A helical minibinder against a Weissella phage tail assembly chaperone

The starting design was a 69-residue minibinder that laid two helices against a phage tail assembly chaperone from Weissella, or possibly one domain of it.

Target: MNIKVEQLAKKPFEVKGSVKNLKKTYIFQKEMAQMETLTEDNQGIEVFDAMADMIEKLIDYIDTMLHLTDKQREALEDLEQQEVINIAQYIAMKIMGMDDADIKKALSGEEESDEGLVTPEAE

Starting binder: SRRRRRRRRRRQAHFLRVLIEWKRDWIEEKREEVRESGDEEEVEEIEEAIEIKAESLRDDEELLRKVLQ

The binder's first helix covered the target from Met93 to Asp114, while its second lay along target Val19, Leu22, Lys23 and Tyr26 and also reached Met96. All structures and verdicts on binding were computed, and none was checked by experiment. Each trial mutated the best binder so far, called the reference, and was compared with it.

Trial 1 made Asp59→Arg in the second helix, where the aspartate hydrogen-bonded to target Tyr26. Predicted affinity fell. The variant could not be placed reliably, but a long, positive side chain was presumably a poor substitute for a short hydrogen-bond acceptor.

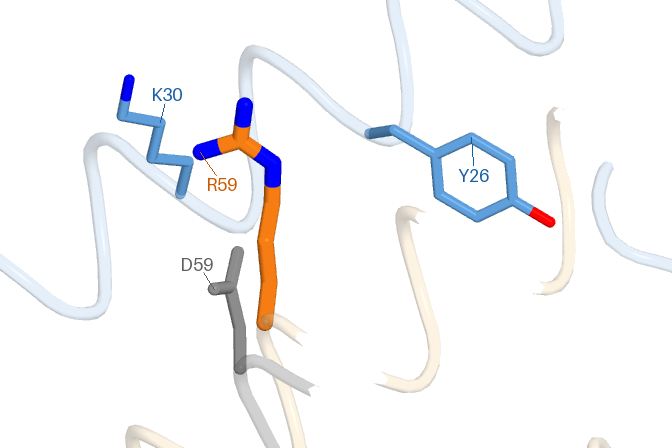
Asp59→Arg near target Tyr26 and Lys30, with the old side chain gray, the new one orange and target residues blue. These views use one predicted model apiece and draw its polar contacts as dashes; a bond that most other predictions lack is treated as absent in the text.

Trial 2, Glu48→Asp, shortened a second-helix side chain that rested against target Val19. Predicted affinity held level, and the reference stayed. The aspartate made no lasting contact, suggesting that the Val19 contact contributed little.

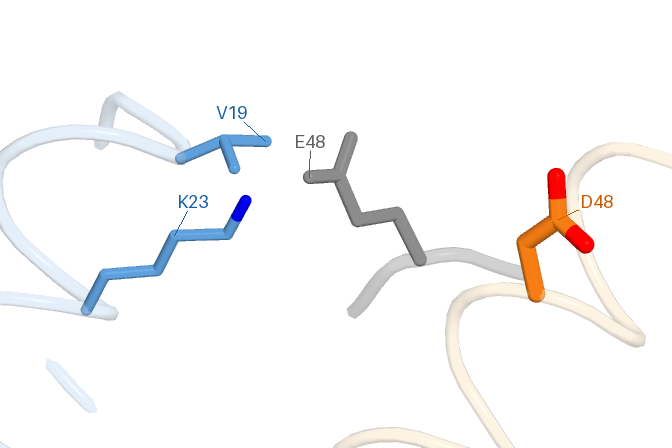
Glu48→Asp beside target Val19 and Lys23.

In trial 3, Phe15→Leu replaced a first-helix ring nestled among target Met93, Ala106 and Leu107. No real change in binding was predicted. Leucine retained only Ala106, so a smaller hydrophobic group seemed sufficient here.

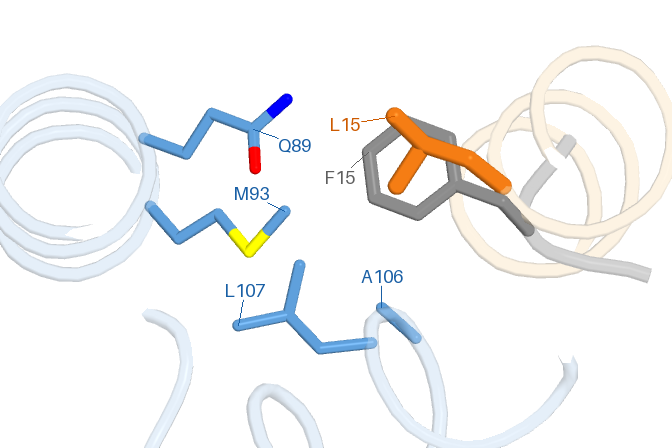
Phe15→Leu with target Gln89, Met93, Ala106 and Leu107.

Trial 4 tried Val18→Met a turn further along, where valine sat against target Lys105 and Ala106. The mutation was expected to hurt. No dependable binding arrangement emerged; the longer methionine may have crowded a spot where the helices lay close.

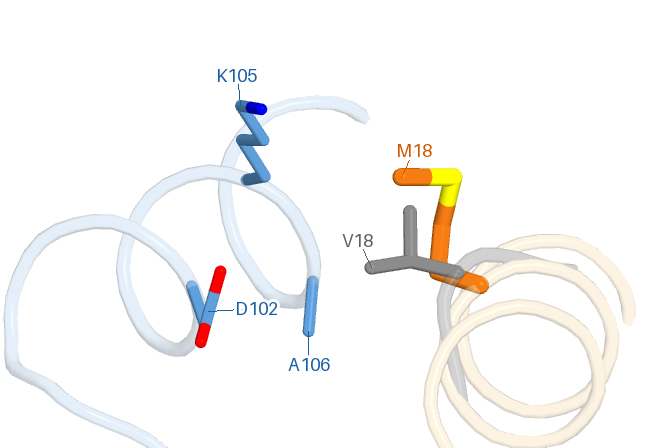
Val18→Met with target Asp102, Lys105 and Ala106.

Trial 5 combined His14→Asn + Trp22→Asn + Lys53→Phe + Ser56→Ala. His14 had hydrogen-bonded to the backbone of target Lys105 and touched Gly109, while Trp22 covered target Met96, Gly97 and Met98 and hydrogen-bonded to Asp102. Lys53 had bonded to the target's Met96 backbone, and Ser56 met its Tyr26. Predicted affinity fell sharply. The binder's placement became uncertain, and with both helices altered, no single mutation could be blamed.

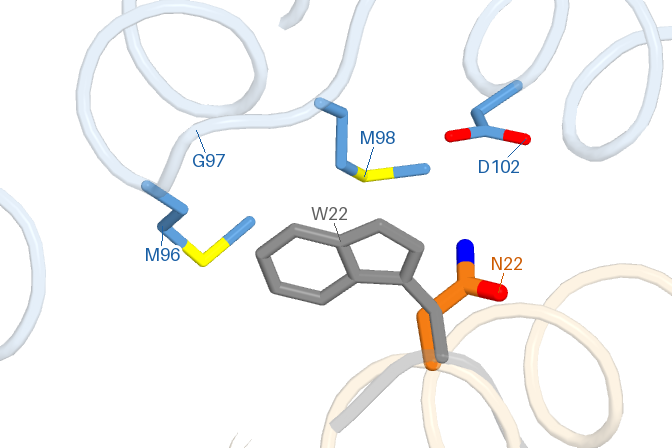
Trp22→Asn, overlaid on the reference pose, with target Met96, Gly97, Met98 and Asp102.

Trial 6 made Val18→Leu + Trp22→Asn + Glu48→Ala + Lys53→Phe. The old residues had touched, respectively, target Lys105 and Ala106, the stretch from Met96 to Asp102, Val19, and Met96. This set was expected to hurt badly, and it yielded no trustworthy complex. It shared two mutations with trial 5, but that overlap did not establish either as the cause.

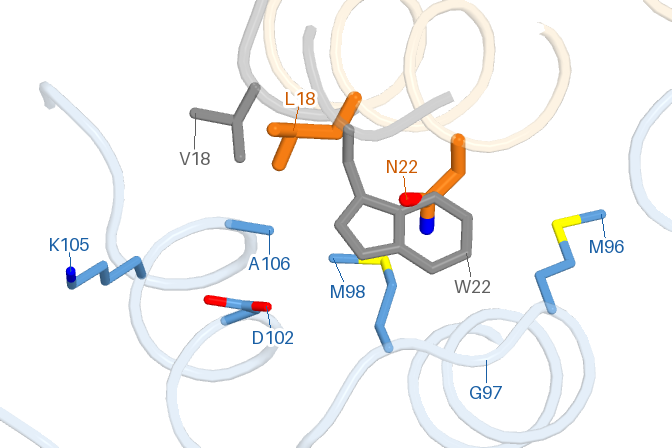
Trp22→Asn and Val18→Leu with target Met96, Gly97, Met98, Asp102, Lys105 and Ala106.

Trial 7 made Trp22→Tyr alone, exchanging the ring that spanned target Met96 to Met98 and bonded to Asp102. Predicted affinity dropped. Tyrosine still covered Met96 to Met98 and hydrogen-bonded to the Met96 and Gly97 backbone, but it lost Asp102, and binder Arg11 lost its salt bridge to target Glu110. These losses may have mattered in this reference, though the contacts did not settle the cause.

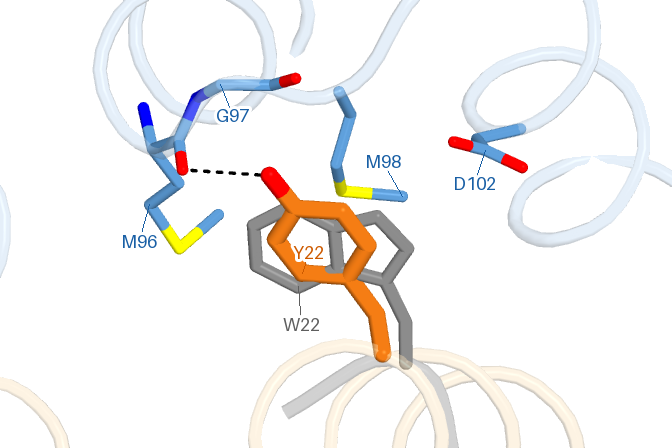
Trp22→Tyr with target Met96, Gly97, Met98 and Asp102.

Trial 8 introduced Arg3→Trp near the binder's N-terminus, where arginine had no regular partner on the target. The prediction hardly moved. Tryptophan found no partner either. The bridge from binder Arg11 to target Glu110 vanished again, so it appeared dispensable.

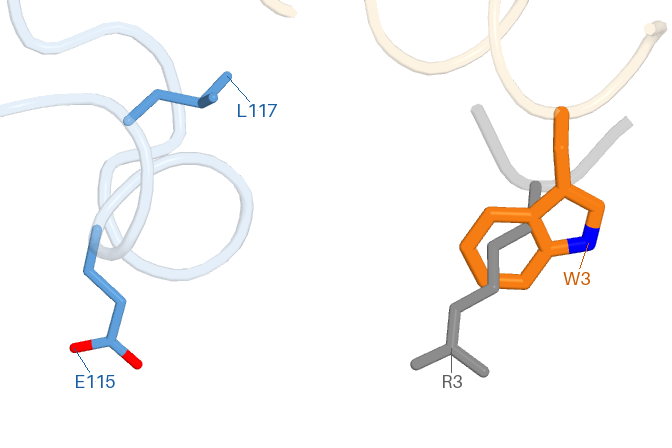
Arg3→Trp with target Glu115 and Leu117.

Trial 9, Val43→Ile, enlarged a second-helix residue that lay clear of the target. Predicted affinity was essentially unchanged. Isoleucine also stayed out of the interface, as might be expected of so conservative a swap, and the same Arg11 bridge was lost.

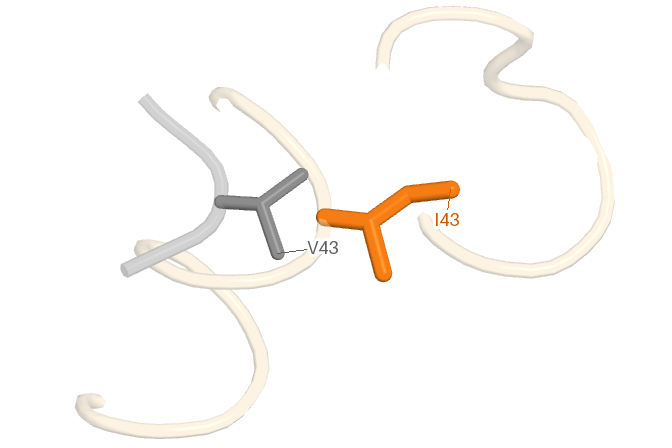
Val43→Ile, with no target residue near enough to draw.

Trial 10 brought together Phe15→Met + Leu19→Phe + Trp26→Met + Glu45→Lys. Phe15 had lain against target Met93, Ala106 and Leu107, Leu19 against Met98, and Trp26 had grazed Met96; Glu45 had no stable contact. A large fall in affinity was predicted, and the model no longer settled on a pose. Reshaping several neighboring hydrophobic residues may have spoiled their joint fit.

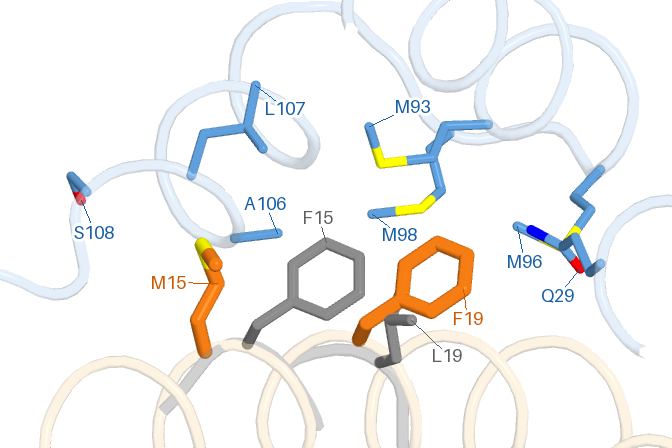
Phe15→Met and Leu19→Phe, overlaid on the reference pose, with target Met93, Met96, Met98, Ala106 and Leu107 among those drawn.

Trial 11 made Ile52→Glu at a second-helix position lodged against target Leu22, Lys23 and Tyr26. Predicted affinity fell steeply, leaving no credible docked structure. The likely reason was that a carboxylate is costly to strip of water and cannot replace isoleucine's nonpolar contact, even with a lysine nearby.

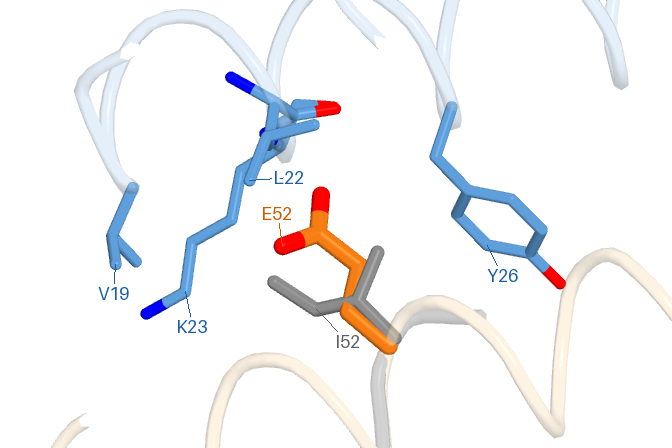
Ile52→Glu, overlaid on the reference pose, with target Val19, Leu22, Lys23 and Tyr26.

Trial 12 made Glu55→Leu a turn away, where glutamate only brushed target Tyr26. Predicted affinity rose sharply, and this variant became the reference. Leucine settled against the Tyr26 ring, while binder Arg11 traded its bridge with target Glu110 for one with Asp114. The leucine probably extended the hydrophobic surface beside Ile52, giving the tyrosine a better partner than a charged group.

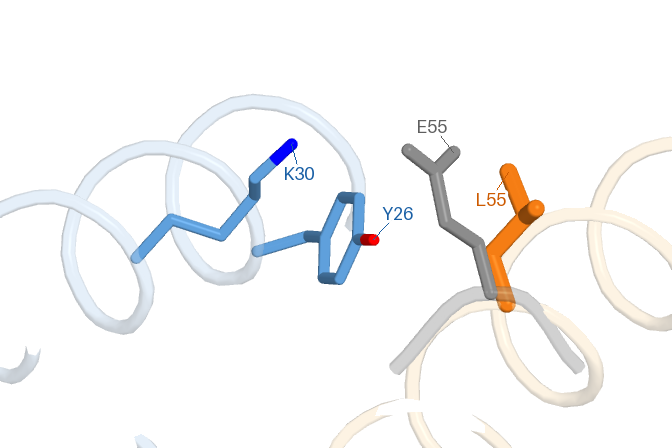
Glu55→Leu with target Tyr26 and Lys30.

Trial 13 applied Gln12→Met + Leu19→Gln + Trp22→Tyr + Glu48→Asp. Gln12 had skimmed target Glu36, Leu19 met Met98, and Trp22 lay over the Met96 to Asp102 stretch. Glu48 touched target Val19 and now also formed a salt bridge with its Lys23. The combination was expected to hurt greatly, and its binding mode was unresolved. Trp22→Tyr had already been unfavorable alone, and a polar glutamine against Met98 may have added to the cost.

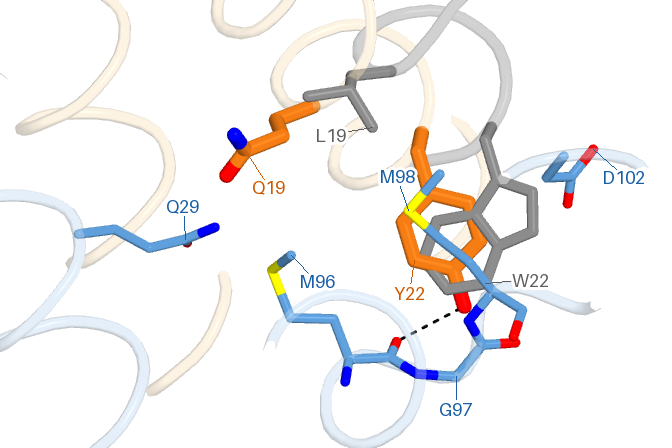
Trp22→Tyr and Leu19→Gln with target Gln29, Met96, Gly97, Met98 and Asp102.

Trial 14 applied Gln12→Arg + Leu19→Met + Trp26→Gln + Ala49→Lys. Leu19 had rested on target Met98, while the others made only glancing contacts: Gln12 with Glu36, Trp26 with Met96, and Ala49 with Val19 and Leu22. Predicted affinity rose, and all four mutations were carried forward.

Arg12 formed salt bridges with target Glu36 and Glu40, and Met19 reached both Met93 and Met98. Lys49 lay along target Ser18, Val19 and Leu22 and hydrogen-bonded to the Gly17 backbone. Gln26 stood free, binder Arg11 lost its bridge to target Asp114, and binder Glu48 lay less closely against target Lys23. Longer reach and complementary charge plausibly outweighed the losses, but no mutation could be credited individually.

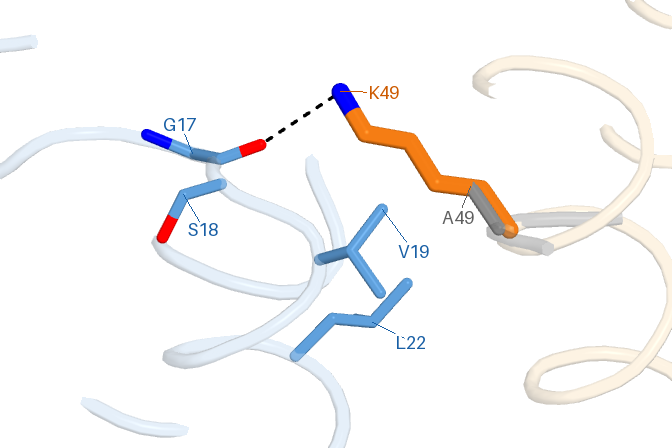
Ala49→Lys with target Gly17, Ser18, Val19 and Leu22.

Trial 15 tested Arg7→Ala + Arg11→Ile + Arg12→Leu + Glu45→Arg. Arg7 had no persistent contact, Arg11 touched target Gly109, Arg12 bridged to Glu36 and Glu40, and Glu45 lightly met Val19. Predicted affinity dropped a long way, with no convincing placement of the binder. Removing positive charge opposite an acidic surface was a plausible cause, although no mutation was isolated.

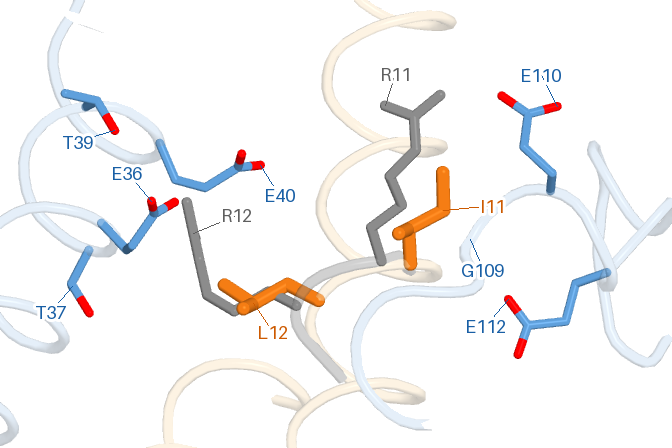
Arg12→Leu and Arg11→Ile, overlaid on the reference pose, with target Glu36, Glu40, Gly109 and Glu110 among those drawn.

Trial 16 made Lys53→Tyr, where lysine touched target Leu22 and Met96 and hydrogen-bonded to the Met96 backbone. The mutation was expected to help, and it joined the reference. Tyrosine kept the Leu22 contact and the backbone bond, while binder Met19 gained contact with target Met96. A ring likely suited these nonpolar surroundings while its hydroxyl preserved the bond. The phenylalanine of trials 5 and 6 lacked that hydroxyl, but was never tested alone.

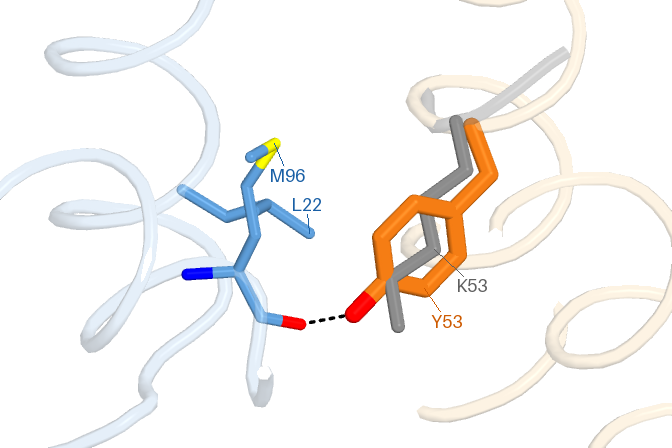
Lys53→Tyr with target Leu22 and Met96.

Trial 17 tried Arg11→Phe. In this reference the arginine lay against target Gly109 and Glu110 and again bridged to Asp114. Predicted affinity stayed about where it was, so arginine remained. Phenylalanine touched target Leu107, Gly109 and Glu110, perhaps making up in nonpolar contact for the lost salt bridge.

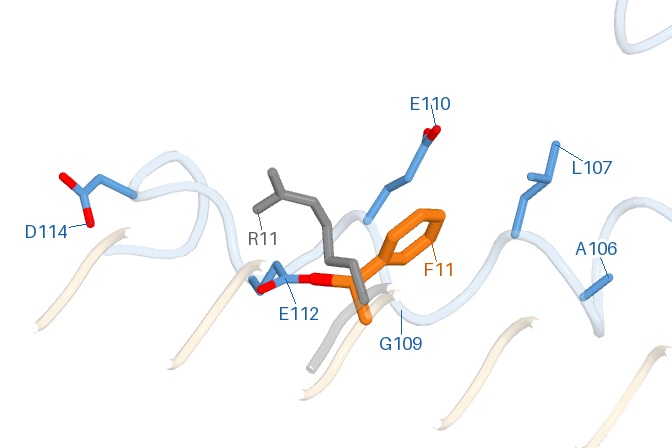
Arg11→Phe with target Ala106, Leu107, Gly109, Glu110, Glu112 and Asp114.

Trial 18 made Trp22→Asn alone, removing the ring that covered target Met96 to Met98 and bonded to Asp102. Little difference in affinity was predicted, and tryptophan stayed. Asparagine hydrogen-bonded to the target's Met96 backbone and touched Met98. Binder Glu21 gained a salt bridge to target Lys105, Lys49 met target Ser18, and Tyr53 took up contact with Met96 as Met19 lost it. These adjustments may have compensated. Neither a large ring nor the Asp102 bond seemed essential in this later reference, a caution against blaming this mutation for trials 5 and 6.

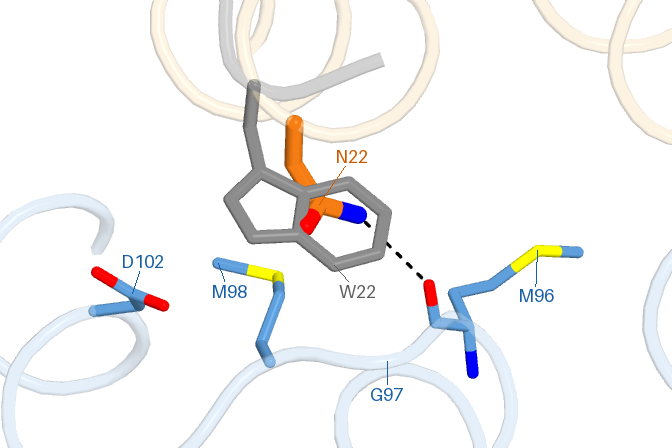
Trp22→Asn with target Met96, Gly97, Met98 and Asp102.

The best design overall was that of trial 16, carrying Gln12→Arg + Leu19→Met + Trp26→Gln + Ala49→Lys + Lys53→Tyr + Glu55→Leu. Its predicted affinity was far above that of the start, and its interface was modelled with confidence.

Final binder: SRRRRRRRRRRRAHFLRVMIEWKRDQIEEKREEVRESGDEEEVEEIEEKIEIYALSLRDDEELLRKVLQ

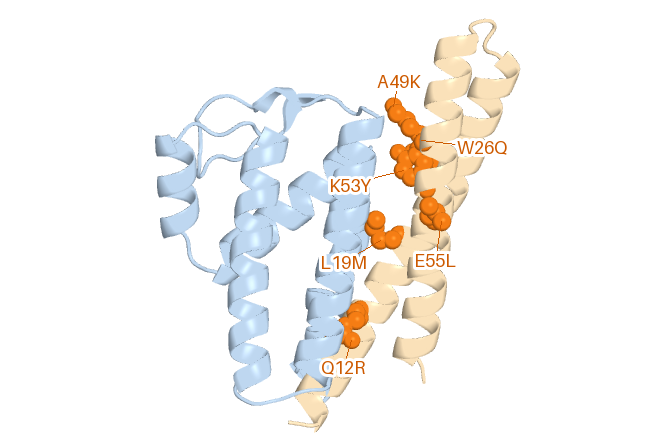
The final complex, with the target pale blue, the binder pale orange and the side chains that differ from the start as orange spheres.

The predictions favored, most clearly, hydrophobic side chains at binder positions 52 and 55, covering target Leu22 and Tyr26; glutamate was much poorer at both. Nearby they favored tyrosine at 53, which combined nonpolar contact with a bond to the target's Met96 backbone, and aspartate over arginine at 59, facing Tyr26.

On the first helix, they favored a compact valine at 18 and nonpolar residues at 15 and 19 against the target's methionine-rich patch. Position 22 did better with tryptophan than tyrosine, yet tolerated asparagine in the final design. Arginine at 12, facing target Glu36 and Glu40, and lysine at 49, reaching target Gly17, were supported only as part of a group that also included Met19. Positions 3, 11, 43 and 48 accepted the single swaps tried. The changes to avoid were charge at 52 or 55, a long side chain at 18, charge reversal at 59, and replacing several well-seated interface residues at once.